# Mutations in a minibinder against a nuclear transport factor 2 family protein

The starting design was a 65-residue minibinder with three helices, modelled against a nuclear transport factor 2 family protein from Halomonadaceae. All structures and binding effects described here came from computation, not from experiment.

Target sequence: MEGTVHEKLLETRRQWYAAYIEGNVGQLDHIESDDFVLINEAGLQGKLDQLGNIAEAVAAGQWFARGSRAEDVTLRVLPLDDVVSIYGQGRIAEHDRSRPWLHFSELWCKENGEWRVLTLHFTTASAAA

Starting design: SFEDLSPAEQREKLRAMILEVAAGARAGKTDPPFQRARREFLEVLPIYSRQFGNPNRREFLFFYR

This is the structural model for those sequences.
């Protein structure tokens, strides 16, 4: 199979969402750019704020249930010279819980030969597309 | 104190604390040295967040509950 223009990027992205769901802050720290920013309805959150909030929740036993996974109903990849935009609709699915669908947009860049995520913007969708 | 550190020193120290607490929590640590590290981390995180105009808010983590 063609190793698709962005096969390595999509693999790294899968690892990133898995790390997030697991609360694996060390892996998130590795994959996220030092300049990473998360944006949602509540506002803007820098990398250390995000990682710290995750660490706090994990240490309190208040994180995703085992077996949770990222589900994308749509996914688009838009290469833009030195960066790649990945956007679509998806959610974090838990085994027996209804979770809101999200519109999301991610910006990825290659830093020293490795893909790193620069931004994640998401907002709650009213319904799945 | 944490607030007296330069921004670069604060980032470096906070990152180390985050990594230690996250790894220890995943490993199931409950010993007193770990509990002290966890308490210190919980005291420092909101100080860092306030200084940059981003309050430490749970809404950033749980947007569906």
């Amino acid at each position: 199979m063609e190793g698709t223009v962005h096969e390595k990027l999509l693999e790294t992205r899968r690892q990133w969402y898995a790390a997030y769901i697991e609360g694996n802050v060390g892996q998130l720290d590795h994959i996220e750019s030092d300049d990473f920013v998360l944006i949602n309805e509540a506002g803007l959150q820098g990398k250390l704020d995000q990682l710290g909030n995750i660490a706090e929740a994990v240490a309190a036993g208040q994180w995703f249930a085992r077996g949770s996974r990222a589900e994308d109903v749509t996914l688009r990849v838009l290469p833009l010279d030195d960066v790649v935009s990945i956007y679509g609709q998806g959610r974090i699915a838990e085994h027996d819980r209804s979770r809101p669908w999200l519109h999301f947009s991610e910006l990825w860049c290659k830093e020293n030969g490795e893909w790193r995520v620069l931004t994640l913007h998401f907002t709650t969708a009213s319904a799945a597309a | 104190s944490f607030e007296d550190l330069s921004p670069a020193e604060q980032r470096e120290k906070l990152r180390a604390m985050i990594l230690e607490v996250a790894a220890g929590a995943r490993a199931g640590k409950t010993d007193p040295p770990f509990q002290r590290a966890r308490r210190e981390f919980l005291e420092v995180l909101p100080i860092y967040s306030r200084q940059f105009g981003n309050p430490n808010r749970r809404e950033f983590l749980f947007f569906y509950r």

Helix 1 of the binder gathered Arg11, Leu14, Arg15 and Ile18 around target Leu48, with Arg15 also forming a salt bridge to target Asp29. Further along, Leu19 and Ala22 met target Val25. Helix 2 followed the target helix running from Leu48 to Ala60, while helix 3 and the tail reached toward target Gln45, Trp63 and Arg99. Each candidate was made from the best design so far and compared with it. Mutated positions always belong to the binder.

## Helix 3 and helix 1

Mutation of Phe62 to Asp, in helix 3, was predicted to be tolerated. The phenylalanine had only grazed target Trp63, and the aspartate made similarly marginal contact with target Arg97 and Arg99. Binder Phe60 lost its contact with target Gly43. The ring appeared to contribute little in this pose, and the starting design was retained.

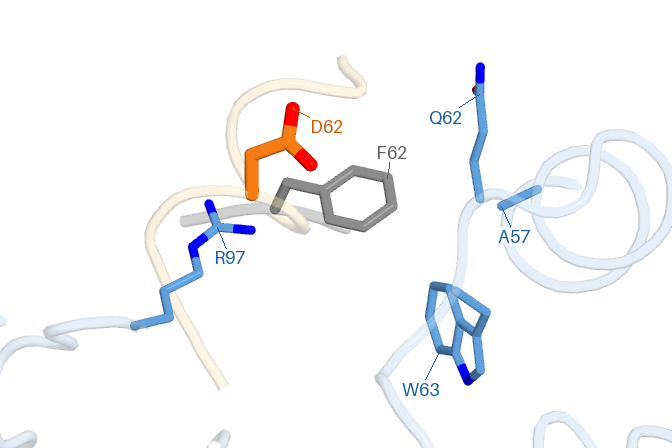
Phe62 to Asp, with the old side chain in gray, the new one in orange, and target residues including Trp63 and Arg97 in blue. Each close-up shows one of several predicted models, with close polar atoms joined by dashes; some don't hold up in repeat predictions, and the text doesn't count them.

Changing Ile18 to Tyr in helix 1 made predicted affinity fall sharply. The isoleucine had nestled against target Leu48, Leu51 and Gly52, whereas the tyrosine candidate could not be placed reliably on the target. A long aromatic side chain with a polar tip was probably too much for this compact, nonpolar site.

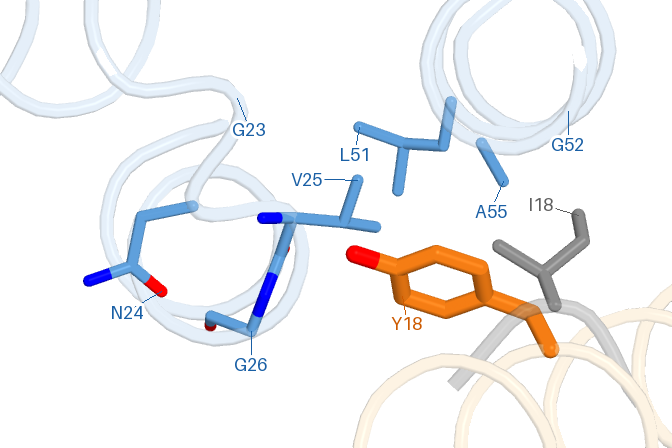
Ile18 to Tyr, overlaid on the earlier design's pose near target Val25, Leu51 and Gly52.

A candidate carrying Arg26 to Ala, also in helix 1, scored level with the starting design. Arginine had rested on target Asn24, and alanine found no lasting partner. Binder Phe41 also lost contact with target Ala55. Neither contact seemed essential, but the mutation offered no benefit and was not kept.

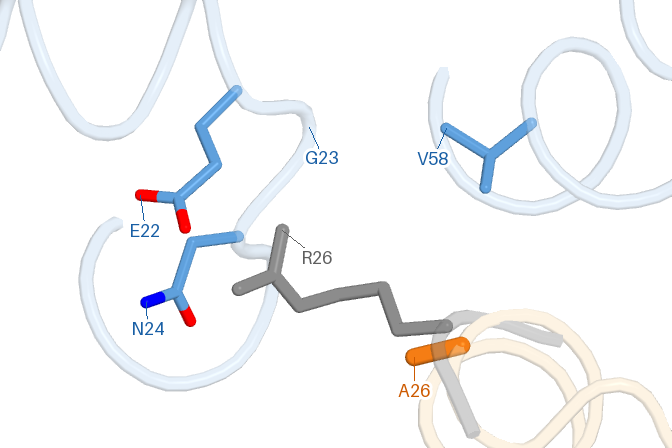
Arg26 to Ala beside target Glu22, Gly23 and Asn24.

The predicted effect of Leu61 to Met in helix 3 was neutral. Leucine had lain against target Asn53, Ile54 and Trp63. Methionine kept the Trp63 contact and made a backbone hydrogen bond to target Tyr20, while binder Arg26 gained a salt bridge to target Glu22. These gains and losses may have balanced, and leucine stayed.

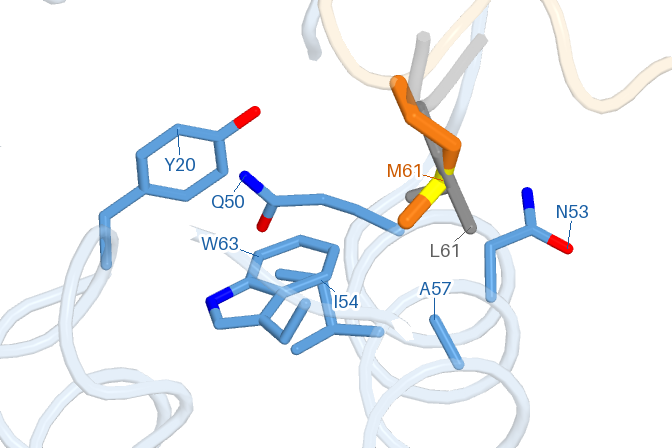
Leu61 to Met among target Tyr20, Asn53, Ile54 and Trp63.

## Helix 2 and the tail

Mutation of Phe52 to Gln in helix 2 was predicted to be advantageous. Phenylalanine had made no persistent contact with the target, and glutamine only brushed target Asp49. Elsewhere, binder Phe63 gained contact with target Tyr20. An amide may suit the neighbourhood of a carboxylate better than an unpartnered hydrophobic ring, although so faint a contact does not fully explain the gain. This candidate became the best design so far.

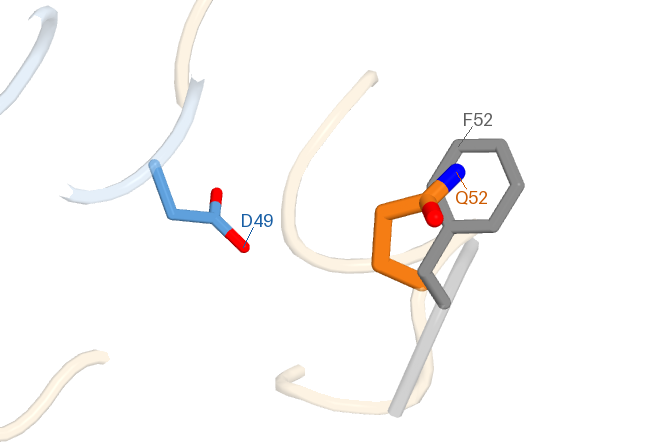
Phe52 to Gln near target Asp49.

With Gln52 in place, Ser49 to Asp in helix 2 left predicted affinity about the same. A hydrogen bond from serine to target Asp49 gave way to two negative charges close together, and binder Phe41, Leu42 and Leu45 lost contacts with target Gly52 or Glu56. New contacts from binder Glu59 and Phe60 to target Asn40 may have compensated. The mutation was not carried forward.

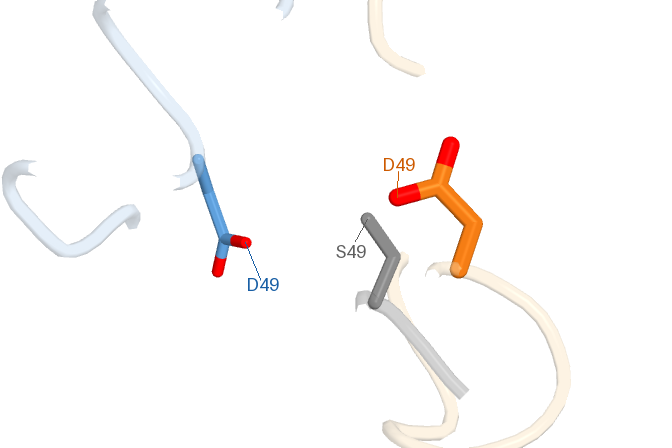
Binder Ser49 to Asp beside target Asp49.

In the tail, Phe63 to Asn made no appreciable difference in silico. The ring had contacted target Tyr20, Phe64, Ile92 and Leu102, and its backbone had hydrogen-bonded to target Arg99. Asparagine retained only a hydrogen bond to Arg99. Binder Arg26 gained a hydrogen bond to the backbone of target Glu22, and binder Phe60 met target Asn40. The ring's hydrophobic contacts seemed replaceable, though Phe63 was kept.

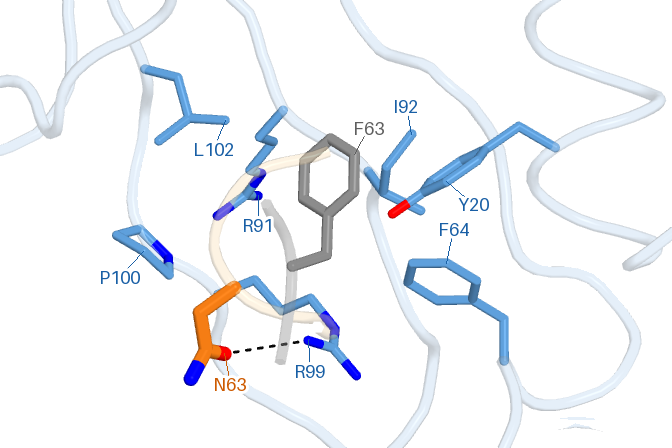
Phe63 to Asn with target Tyr20, Phe64, Ile92, Arg99 and Leu102.

## Contact faces of the three helices

The conservative mutation Arg11 to Lys in helix 1 was predicted to be tolerated. Both side chains leaned on target Leu48, presumably through the aliphatic stretch that each carries beneath its positive charge. With nothing to separate them, arginine remained.

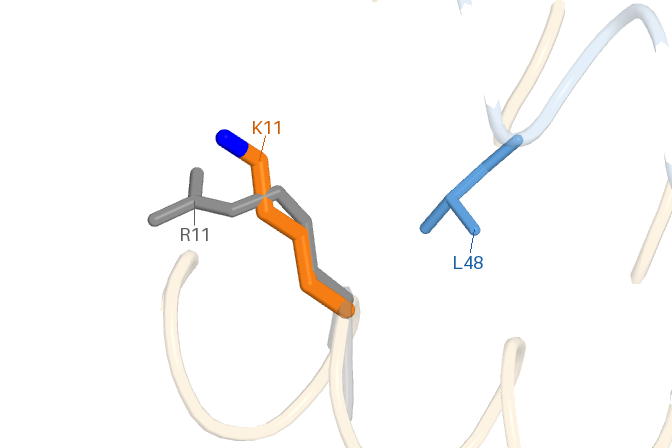
Arg11 to Lys next to target Leu48.

The candidate with Phe62 to Leu scored about the same as the best design so far. In that design's model, Phe62 had lain against target Tyr20, Leu38, Leu120 and Phe122, a different site from its starting one. Leucine held no stable contact, and binder Tyr64 replaced Phe63 against target Tyr20. Like the aspartate before it, leucine suggested that this position was not a fixed anchor, and it was not adopted.

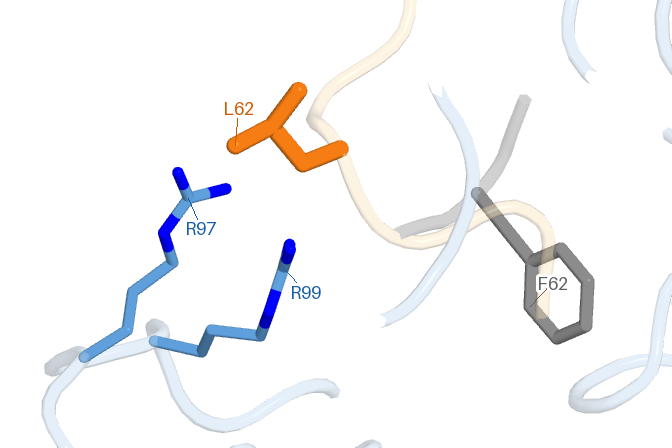
Phe62 to Leu near target Arg97 and Arg99, with the old binder overlaid on the new pose.

Mutation of Ala22 to Met in helix 1 had a strongly negative predicted effect. Methionine kept alanine's contacts with target Val25 and Ala55 and also reached Val58, and binder Ile18 and Arg26 gained contacts too. However, binder Leu19 lost target Val25 and Asp29, and binder Ala25 lost target Val58. The longer side chain probably acted as a wedge, disturbing the fit of its neighbours.

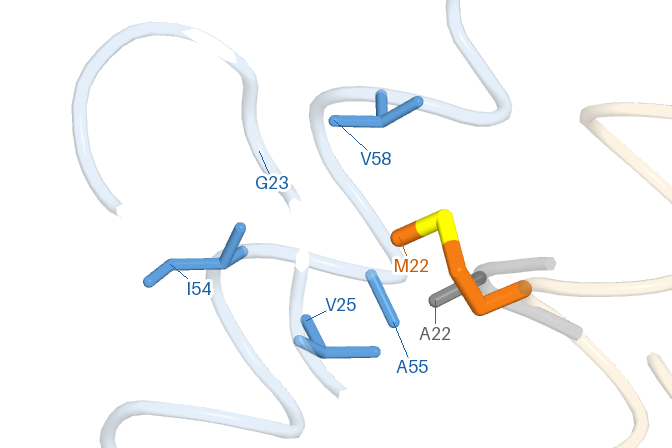
Ala22 to Met among target Val25, Ala55 and Val58.

In helix 2, Arg38 to Tyr scored far below the best design so far. Arginine had lain over target Ala59, and no dependable binding pose emerged with tyrosine. A rigid ring may not fit where the flexible chain did, or the charge may matter, but the contacts could not settle the cause.

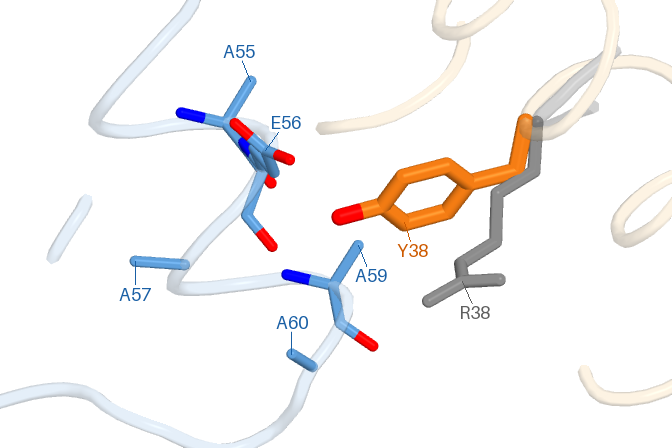
Arg38 to Tyr, overlaid on the earlier design's pose near target Glu56, Ala59 and Ala60.

Predicted affinity held steady on changing Leu61 to His in helix 3. Leucine had touched target Asn53 and Trp63, whereas histidine had no consistent partner. The pose shifted, and binder Phe63 left target Tyr20. Together with the methionine result, this implied that position 61 made few demands on its side chain. Leucine was again retained.

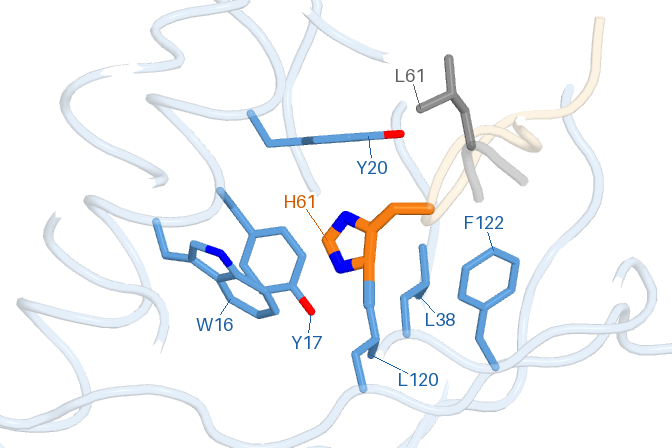
Leu61 to His near target Tyr17, Tyr20 and Phe122, with the old binder overlaid on the new pose.

A candidate with Ala22 to Gly in helix 1 outperformed the best design so far in silico. Glycine only skimmed target Val25 and Ala55, where alanine had packed, but binder Ile18 now reached Val25. In the tail, binder Arg65 gained a hydrogen bond to target Tyr17 while nearing the like charge of target Arg13, and binder Phe63 lost target Tyr20.

Glycine usually costs a helix some stability. Here, removing the methyl group may have let helix 1 settle closer, which would also fit the penalty for methionine. Gly22 was carried forward with Gln52.

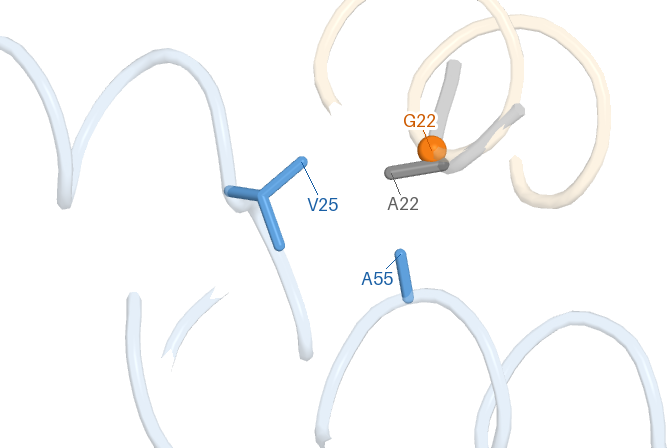
Ala22 to Gly facing target Val25 and Ala55.

## The hydrophobic face and the loops

Mutation of Leu19 to Tyr in helix 1 was predicted to be damaging. Leucine had contacted target Val25 and Asp29. Tyrosine exchanged Val25 for target Gly26 and added a hydrogen bond to Asp29, while binder Arg38 lost its hydrogen bond to the backbone of target Ala59. The new polar interaction apparently did not repay these losses.

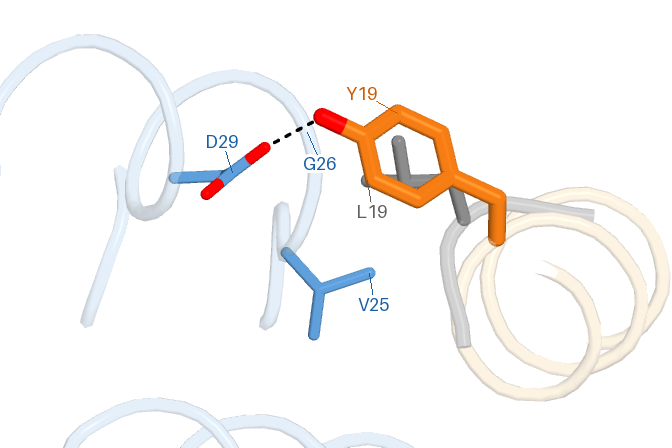
Leu19 to Tyr beside target Val25, Gly26 and Asp29.

Predicted affinity fell with Leu45 to Asn in helix 2. Both residues sat against target Gly52, and asparagine added a hydrogen bond to target Glu56, but binder Arg65 moved away from target Tyr17 and Arg13. A glycine leaves a shallow hollow on a helix, and leucine probably covered this one better than an amide that must shed water to be buried.

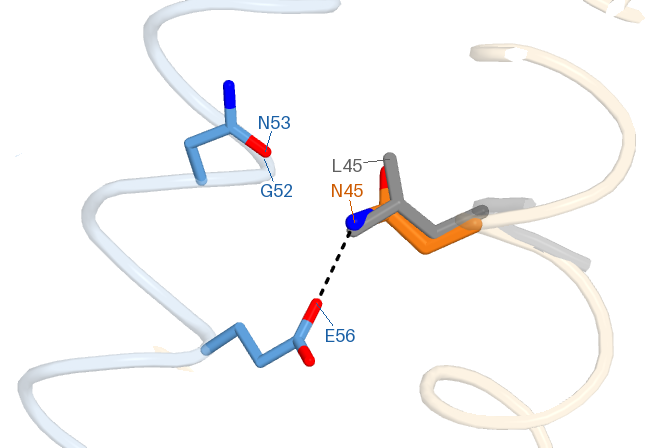
Leu45 to Asn with target Gly52, Asn53 and Glu56.

The tail mutation Tyr64 to Phe had a neutral predicted effect. Tyrosine had rested against target Arg99, whereas phenylalanine met target Trp63 and made a backbone hydrogen bond to Arg99. Binder Phe63 gained target Leu102, and binder Arg65 left target Tyr17 and Arg13. The hydroxyl seemed dispensable in a tail that rearranged readily, and the mutation was not kept.

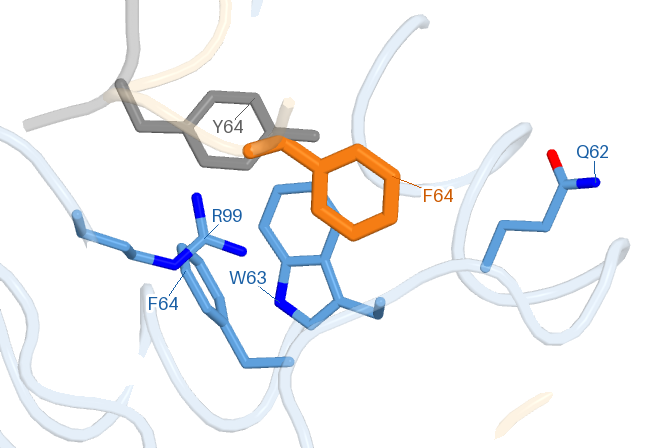
Binder Tyr64 to Phe near target Trp63, Phe64 and Arg99, with the old binder overlaid on the new pose.

Back in helix 1, Ile18 to Asn underperformed in silico by a wide margin. Isoleucine had bridged target Val25, Leu48, Leu51 and Gly52, and with asparagine the placement of the binder became uncertain. Given the earlier tyrosine result, this site appeared to need both moderate size and nonpolar character.

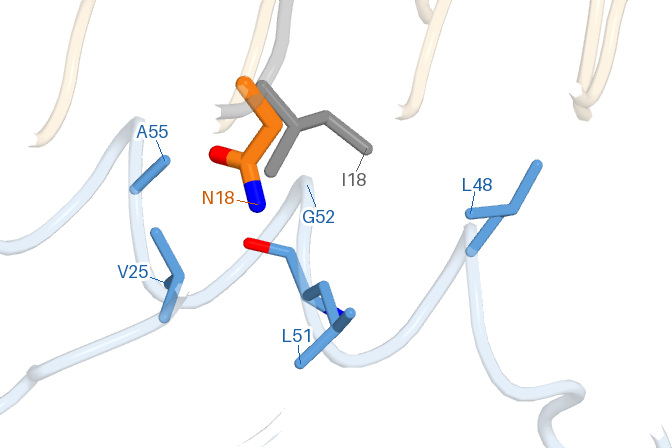
Ile18 to Asn, overlaid on the earlier design's pose among target Val25, Leu48, Leu51 and Gly52.

In the loop after helix 2, Asn54 to Lys scored below the best design so far. Asparagine had hydrogen-bonded to target Asp49. Despite its complementary charge, lysine lay against target Leu44 instead. Binder Phe60 also lost target Gly43, and binder Arg65 lost target Leu120. The short amide probably offered a geometry that the longer chain could not reproduce.

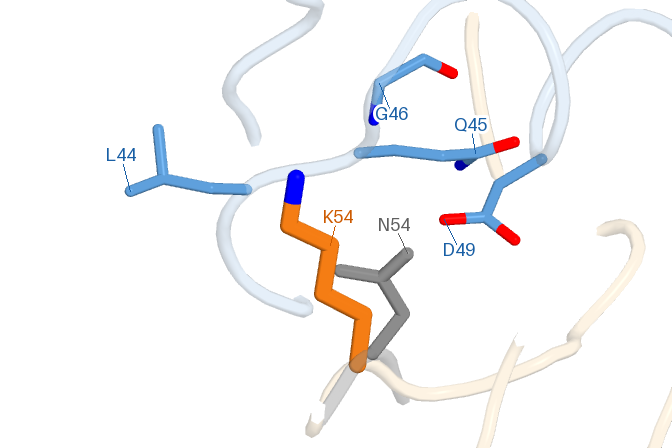
Asn54 to Lys near target Leu44, Gln45, Gly46 and Asp49.

## The interface as a whole

The best design overall combined Phe52 to Gln with Ala22 to Gly, and scored far above the starting design in silico. Its interface was predicted with confidence.

Final design: SFEDLSPAEQREKLRAMILEVGAGARAGKTDPPFQRARREFLEVLPIYSRQQGNPNRREFLFFYR

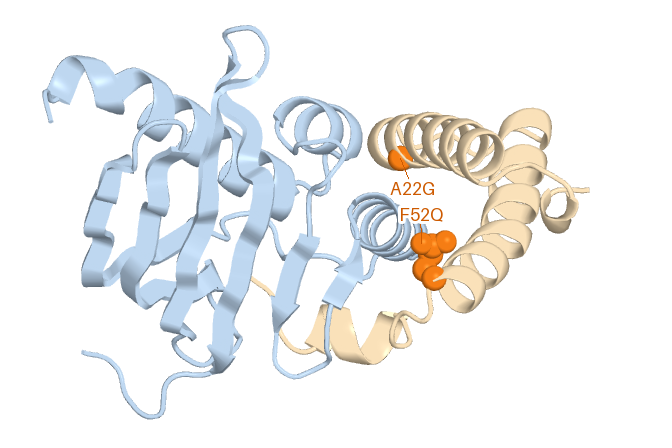
The final complex, with the target in pale blue, the binder in pale orange, and side chains that differ from the start as orange spheres.

The predictions favor a binder whose first two helices fit closely over target Val25 and the Leu48 to Ala60 helix. On the binder, position 18 is best filled by a medium-sized aliphatic residue such as isoleucine, supported by leucines at 19 and 45, with as little bulk as possible at 22. Arg38 is favored against target Ala59, as are the neutral amides Gln52 and Asn54 near target Asp49. Binder Leu14, Arg15, Ala25, Phe41, Leu42 and Tyr48 also line the modelled interface, although they were never mutated.

Binder positions 11, 26, 49 and 61 to 64 tolerated the mutations tried. Contacts from helix 3 and the tail varied between models, so they deserve less weight, even those of Arg65, which finished against target Tyr17 and in a salt bridge with target Asp72. The predictions argue against tyrosine at 18, 19 or 38, a long side chain at 22, lysine at 54, and trading nonpolar packing at 18 or 45 for a polar side chain, even when a new hydrogen bond appears.